# Tuning a minibinder against histidinol phosphate phosphatase

The target, histidinol phosphate phosphatase from Alphaproteobacteria: MRPPRCQPIPRLPPRVEADQAMCADPATGQIHSQLDNDGLAEFLSGLVEVSRPVIRDWFRSGGAVEWKSDASPVTRADKAAETALRASIADRFPDDAILGEEHADQPGTGKTGYSWIIDPIDGTRAFVSGRPVFGTLVGLVFDNRPVAGLIDMPMLDECYVAVGGTTLLNGAVISTSDVTSLAQARIATTAPEALLADSLAAYNRLVSGAAVSTYGGDCHNYALLAAGHIDLVLEDGLATHDIMGVVEVIRGAGGVVTDKRGGPVSLDGTHSLLAAATPALHAEALAIVNAS

The starting 80-residue minibinder: RVLAYFFIASKDGKRAMLVVLLEDDDGKEYGIAKFMKFKNKKDQEKAKKDVAAMDADALAEYAEKVNKDEDSSAVFEFND

The two are predicted to dock like this:
Amino acid sequence: MRPPRCQPIPRLPPRVEADQAMCADPATGQIHSQLDNDGLAEFLSGLVEVSRPVIRDWFRSGGAVEWKSDASPVTRADKAAETALRASIADRFPDDAILGEEHADQPGTGKTGYSWIIDPIDGTRAFVSGRPVFGTLVGLVFDNRPVAGLIDMPMLDECYVAVGGTTLLNGAVISTSDVTSLAQARIATTAPEALLADSLAAYNRLVSGAAVSTYGGDCHNYALLAAGHIDLVLEDGLATHDIMGVVEVIRGAGGVVTDKRGGPVSLDGTHSLLAAATPALHAEALAIVNAS
Amino acid sequence: RVLAYFFIASKDGKRAMLVVLLEDDDGKEYGIAKFMKFKNKKDQEKAKKDVAAMDADALAEYAEKVNKDEDSSAVFEFND
């Protein structure tokens, strides 16, 4: 079930008004002021042409691993892929801001209000372990909210692009599943040790009611939710670059995404995600996550 | 010094991006991206081979150099 283009989706509380504020032209639903939505989708899908060669060449090559203060790994592939993505974005949109995991933030010129949020390798632990289930995330943000997104799975040749309320997998329109109850849901989270204490307890309550639960997957969980293979994802402890690329991929496929408290996703205020295939499933999961 | 490089060739043979990861004398890492244009795939493949044959100093200089309207480059500093 595909949501209307820039119209508010009735499946969210009445307080959600982001659709009108997130379009450069509300009459057409155009997301970025400098090109139409087909052009933006083409640009996003084209980014994989510079990221995939770097990532594929380095994957399982024995390259050096560095560890950041939060115990997350980083490699030369992360740095090179982000360099390539930043260069492509800055070449096309020289006035836009660019924020990323590995490089110093590039402020915008002030002529536009757009920010590009890059995570060149989401699931770096899977990457350094030789598991081919990591992704590249690019989010477009306007007025502090995500408005377009890219999830690319370099080793799986799966490119998920969302613009204007539609999500494409390798150019084909996709949608979330019809699952409306937890009892029938396939649910996922990446790692129990990454969940903050109340979120771990919440996830365990969801597992007790779910049909299937899995660990692992990082950003691929959101892509598979958008494609109708996973029905519910709960994550916590997320950085901005873990979030901004996945939200519109889910929403454009008909899914619902909030933080774990049911709040709207924002650039500077969101560190958890509760994503579901349908509004009914989201509402059920939200009540369970927030039960005392 | 050059830590790594990647020659990212377009499928149509008319463009490439050279990405070079570098370390300055203070140990601070940064990246350079160089956009290149080619008349055909044969020229693109020659550039790839020429880049692969460069030593580290030549590669770093090549990546930073801008030749008219045929290429451009940008430098990106990494976070601490």
């Amino acid at each position: 079930m595909r949501p209307p283009r820039c119209q508010p989706i009735p499946r969210l509380p009445p307080r959600v008004e982001a659709d009108q504020a997130m379009c450069a032209d509300p009459a057409t639903g155009q997301i970025h002021s400098q090109l139409d939505n087909d052009g933006l989708a083409e640009f996003l899908s084209g980014l994989v042409e510079v990221s995939r060669p770097v990532i594929r060449d380095w994957f399982r090559s024995g390259g050096a691993v560095e560890w950041k203060s939060d115990a997350s790994p980083v490699t030369r592939a992360d740095k090179a892929a982000e360099t390539a993505l930043r260069a492509s974005i800055a070449d096309r949109f020289p006035d836009d801001a660019i924020l990323g995991e590995e490089h110093a933030d590039q402020p915008g010129t002030g002529k536009t209000g757009y920010s590009w949020i890059i995570d060149p390798i989401d699931g770096t632990r899977a990457f350094v372990s030789g598991r081919p289930v990591f992704g590249t995330l690019v989010g477009l943000v306007f007025d502090n909210r995500p408005v377009a997104g890219l999830i690319d799975m370099p080793m799986l040749d799966e490119c998920y692009v969302a613009v204007g309320g539609t999500t494409l997998l390798n150019g084909a329109v996709i949608s979330t599943s019809d699952v409306t109850s937890l009892a029938q849901a396939r649910i996922a989270t990446t790692a129990p040790e990454a969940l903050l204490a109340d979120s771990l307890a919440a996830y365990n309550r969801l597992v007790s009611g779910a049909a299937v639960s899995t660990y692992g997957g990082d950003c691929h969980n959101y892509a598979l939710l958008a494609a109708g293979h996973i029905d519910l994802v709960l994550e916590d402890g997320l950085a901005t670059h873990d979030i901004m690329g996945v939200v519109e991929v889910i929403r454009g496929a008909g899914g619902v995404v909030t933080d774990k408290r049911g709040g709207p996703v924002s650039l500077d205020g969101t560190h958890s995600l509760l994503a579901a295939a349908t509004p009914a499933l989201h509402a059920e999961a939200l009540a369970i996550v927030n039960a005392s | 010094r050059v830590l790594a490089y990647f020659f990212i060739a377009s499928k149509d043979g008319k463009r490439a991006m050279l990405v070079v990861l570098l370390e300055d004398d203070d140990g601070k890492e940064y990246g350079i991206a160089k956009f290149m244009k080619f008349k055909n795939k044969k020229d693109q493949e020659k550039a790839k081979k020429d880049v692969a044959a460069m030593d580290a100093d030549a590669l770093a200089e090549y990546a930073e150099k801008v030749n008219k309207d045929e290429d451009s480059s940008a430098v990106f500093e990494f976070n601490d």

The binder lays its β-sheet across two target helices. One offers V50, V54 and W58; the other offers A80, T83, A84 and A87, flanked by the charged R76, K79 and D91. The binder's tail runs alongside target residues E101 to A104.

Every structure and outcome here comes from computational prediction, and none from a bench measurement. Each mutant is compared with the parent sequence, meaning the best design up to that point.

## 1. L3I, I8M, F78L and N79S

The calculation strongly disfavors this mutant. The new side chains at binder positions 3, 8 and 78 keep their target partners, and M8 adds P53. The clearest loss is at 79: asparagine hydrogen-bonds to the target backbone at E101, H103 and A104, whereas the shorter serine retains only the main-chain bond to E102. That may be the cost, though no change is tested alone.

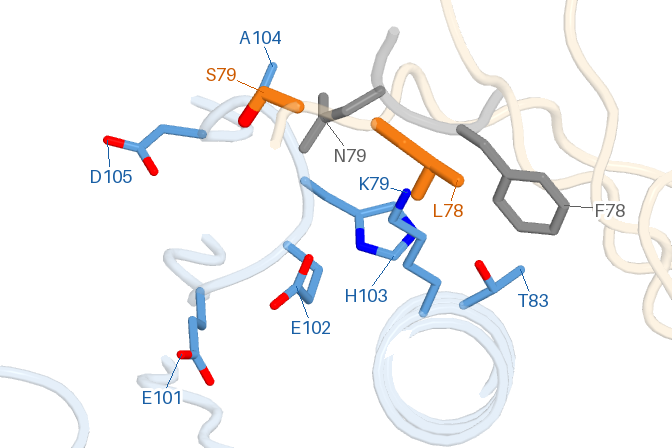
N79S and F78L near target K79, T83 and E101 to D105, with old side chains gray, new ones orange and target residues blue. Each close-up shows one of several predicted models, with close polar atoms joined by dashes; the discussion ignores those that don't recur across predictions.

## 2. F78I

This change is favored and enters the parent sequence. Isoleucine rests against target K79 and H103, as phenylalanine did, while binder F76 loses H103 and binder N79 loses its bond to E101. A compact, branched side chain may fit better here, but the contacts do not explain the gain.

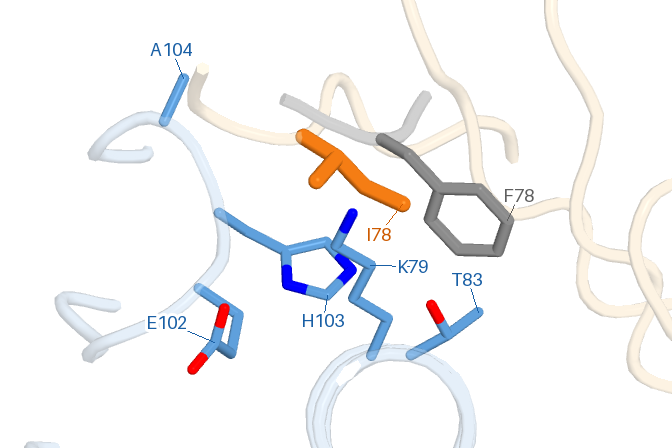
F78I beside target K79, T83 and H103.

## 3. G31Q

The calculation comes down heavily against G31Q. The binder's glycine only grazes target T83, and with glutamine the complex cannot be modelled reliably. The sheet probably lies too close to the helix here to admit a long side chain.

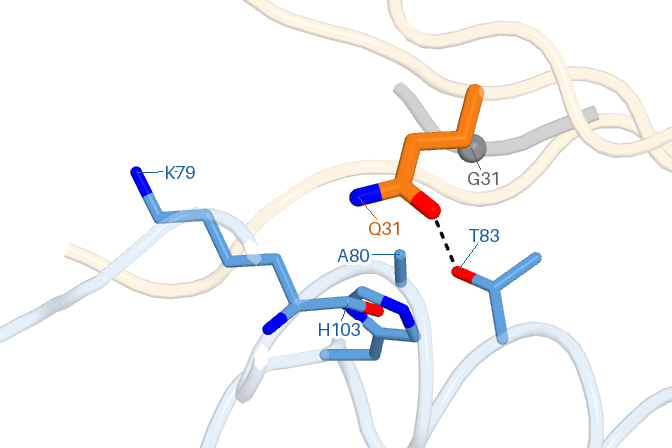
G31Q with target K79, A80, T83 and H103.

## 4. A74H and N79K

The pair is favored, and both changes are kept. Binder A74 had no stable partner; histidine reaches target A87, A90 and D91 and hydrogen-bonds to the aspartate. The binder's new K79 gives up asparagine's bonds to the H103 and A104 backbone, but gains one to G100 and lies along E102 to A104. Both changes plausibly extend the interface, and their shares cannot be separated.

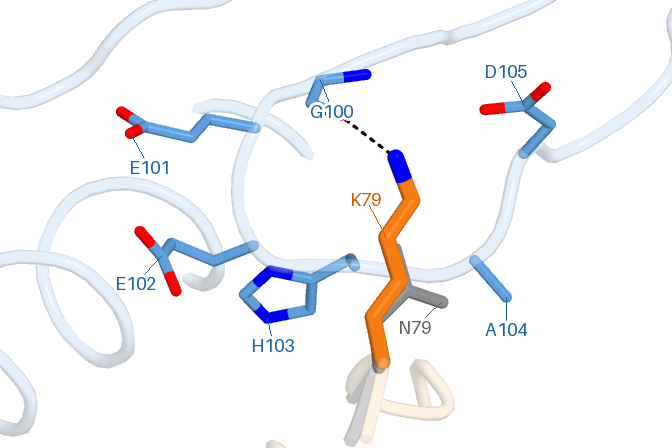
N79K alongside target G100 to D105.

## 5. F6V and E77L

The calculation is indifferent to this mutant, so the parent sequence stands. At binder position 6, valine still touches target V54 and W58 but no longer reaches A80. L77 preserves the main-chain bond to target A104 and adds packing there. Either both changes matter little, or they offset each other.

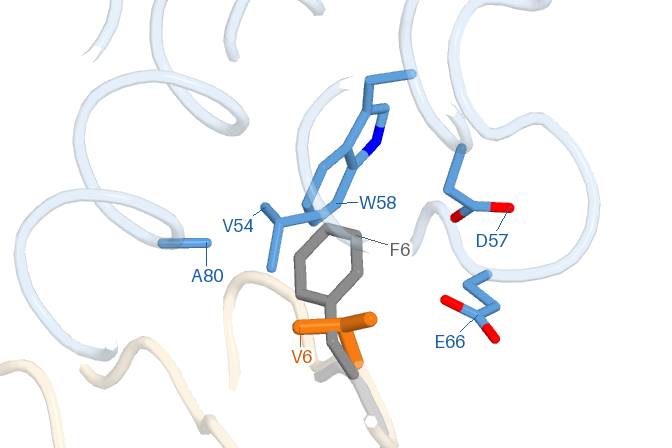
F6V among target V54, W58 and A80.

## 6. R1M, F6N, F35N and K42A

This mutant is favored by the calculation and becomes the parent sequence. Two binder phenylalanines give way to hydrogen-bonding residues: N6 keeps target V54, drops A80 and bonds to D57 and W58, while N35 trades packing on A87 and D91 for a bond to D91. Amides may suit these partly polar spots better than rings do.

The binder's first strand also finds new partners. M1 meets target K68, V2 meets W67, A4 meets W58, and L3 exchanges a backbone bond to R76 for one to W67. Position 42 has no stable target contact before or after. The gain belongs to the set as a whole.

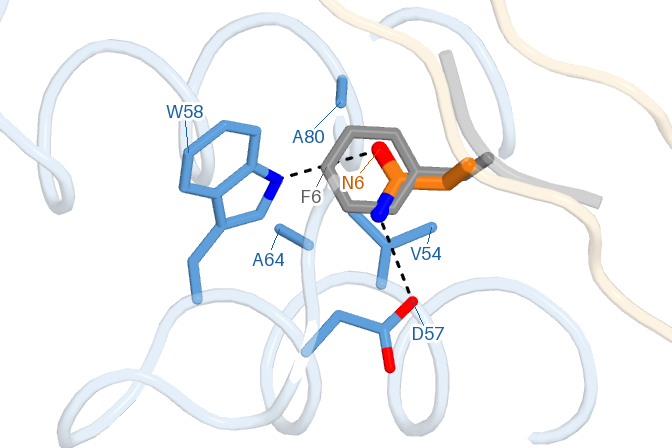
F6N near target V54, D57 and W58.

## 7. N6D and L21R

Together these changes are disfavored. Binder D6 loses the hydrogen bonds to target D57 and W58 and puts a negative charge beside D57. Binder R21 abandons leucine's packing on R76 and A80 and brings a positive charge close to target K79. Repulsion at either place could account for the result.

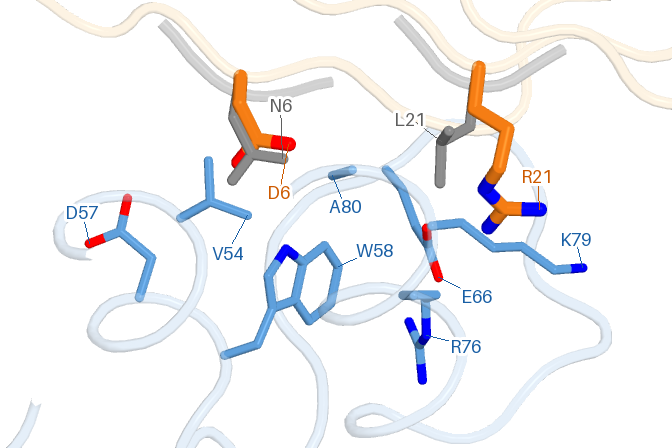
N6D and L21R with target D57, W58, R76, K79 and A80.

## 8. I8K and I78Y

The calculation disfavors this pair by a wide margin. Binder I8 covers target V50, P53 and V54; lysine keeps only P53 and places a charge by a hydrophobic patch. Y78 retains target K79 and H103, but restores an aromatic ring where isoleucine was preferred. The main-chain bonds from binder L3 and Y5 to target W67 and V65 also disappear. Either change may contribute.

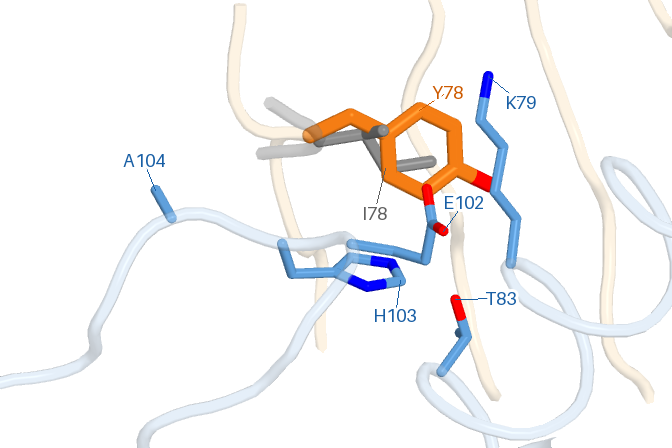
I78Y beside target K79, T83 and H103.

## 9. A33E

Glutamate here is strongly disfavored. The binder's alanine makes only glancing contact with target T83 and A87, and the mutant yields no trustworthy placement. As at position 31, the likely problem is lack of room, compounded by burying a charge.

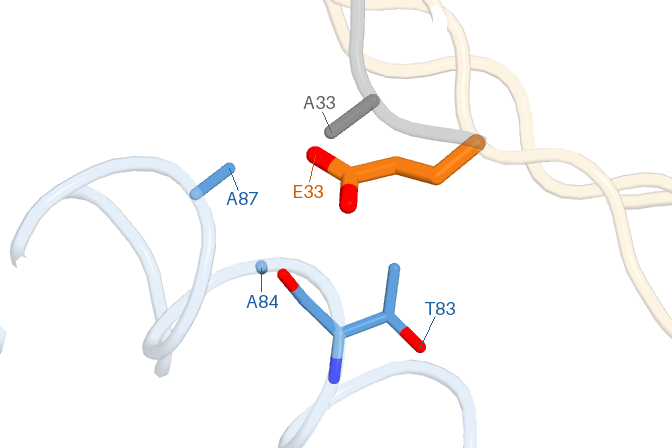
A33E facing target T83, A84 and A87.

## 10. A4R and E23Y

This mutant is disfavored. Binder A4 sits against target W58 and E66; arginine keeps W58 but moves up against the like-charged R76. Binder E23 forms a salt bridge with target K68, despite lying near D70, whereas tyrosine finds no stable partner. The main-chain pairing with V65 and W67 goes too. Poorer charge matching is a reasonable explanation, though neither change is isolated.

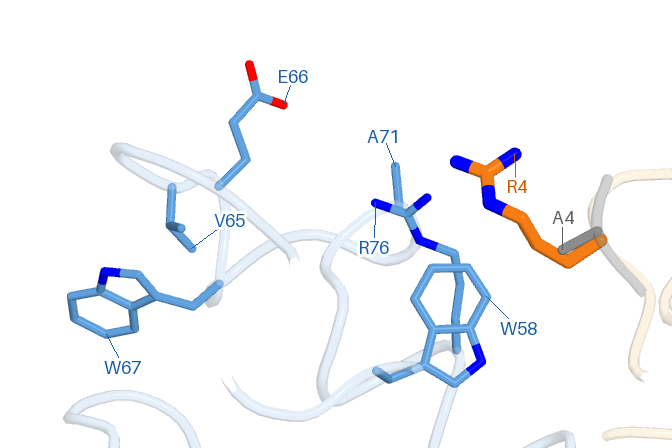
A4R among target W58, E66 and R76.

## 11. L3F

L3F comes out about even and is not adopted. The binder's leucine touches target K68 and pairs with the W67 backbone. Phenylalanine instead contacts target A71 and K79, with a backbone bond to R76, and binder Y5 lets go of V65. The new contacts seem to compensate, suggesting that the strand pairing is replaceable.

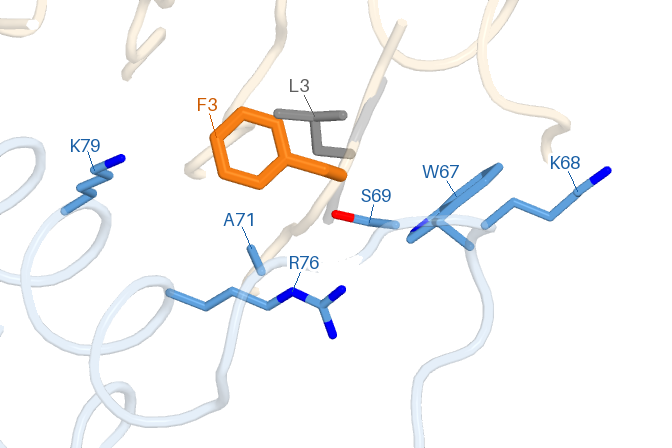
L3F with target W67, K68, A71, R76 and K79.

## 12. I32L

The calculation shows no real preference, and isoleucine stays. Both residues merely brush target T83, so a neutral result is unsurprising for such a conservative swap.

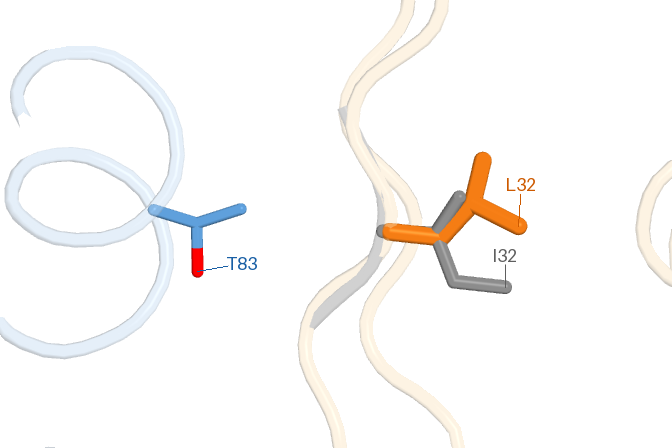
I32L near target T83.

## 13. M17R

The calculation sharply disfavors arginine here. Binder M17 bridges the two target helices through V50, A84 and A87, and the mutant leaves the binder's position uncertain. These nonpolar neighbors offer a guanidinium group no partner, which probably makes it costly to bury.

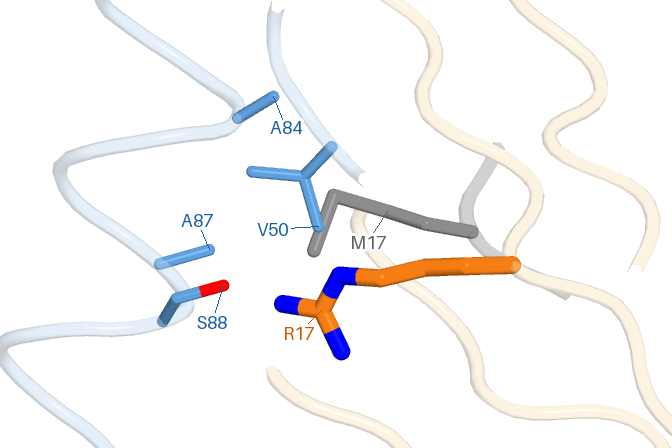
M17R among target V50, A84 and A87.

## 14. I8F

This change is disfavored, although it keeps the position hydrophobic. Phenylalanine holds target P53 and V54 but loses V50. Nearby, binder N6 loses V54 and its bond to W58, and binder V19 loses A84. The bulkier ring appears to disturb the fit of its neighbors.

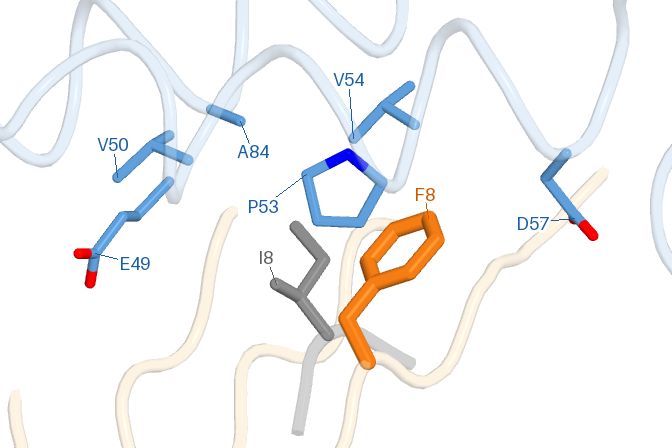
I8F against target V50, P53 and V54.

## What the target wants

The best design is mutant 6, which carries R1M, F6N, F35N, K42A, A74H, F78I and N79K. It is strongly favored over the start, and its interface is predicted with confidence.

Its sequence: MVLAYNFIASKDGKRAMLVVLLEDDDGKEYGIAKNMKFKNKADQEKAKKDVAAMDADALAEYAEKVNKDEDSSHVFEIKD

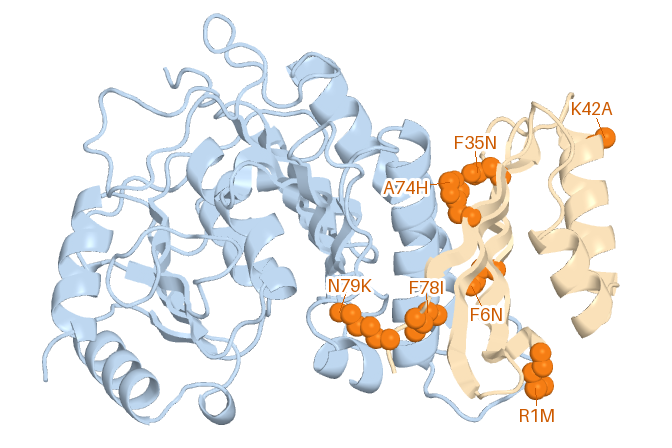
The final complex, with the target pale blue, the binder pale orange and side chains that differ from the start as orange spheres.

The predictions favor a nonpolar center on the binder's sheet. I8 and M17 cover the target patch around V50, while V19, L21 and F76 lie along the helix bearing A80, T83 and A87. Isoleucine fares best of the residues tried at 8, and small residues appear necessary at 31 and 33.

Around that center, the favored designs use polar partners, all introduced in combination with other changes. Binder N6 bonds to target D57 and W58, and N35 and H74 bond to D91. Binder E23 and E29 form salt bridges with target K68 and K79. Main-chain bonds secure both ends, with the first strand beside target V65 to W67 and the tail beside E102 to A104. In that tail, isoleucine is preferred to phenylalanine at 78, and lysine at 79 reaches target G100.

The predictions argue against long side chains at binder positions 31 and 33, a ring at 8, and charge in the hydrophobic center. They also suggest avoiding like charges next to target D57, R76 and K79.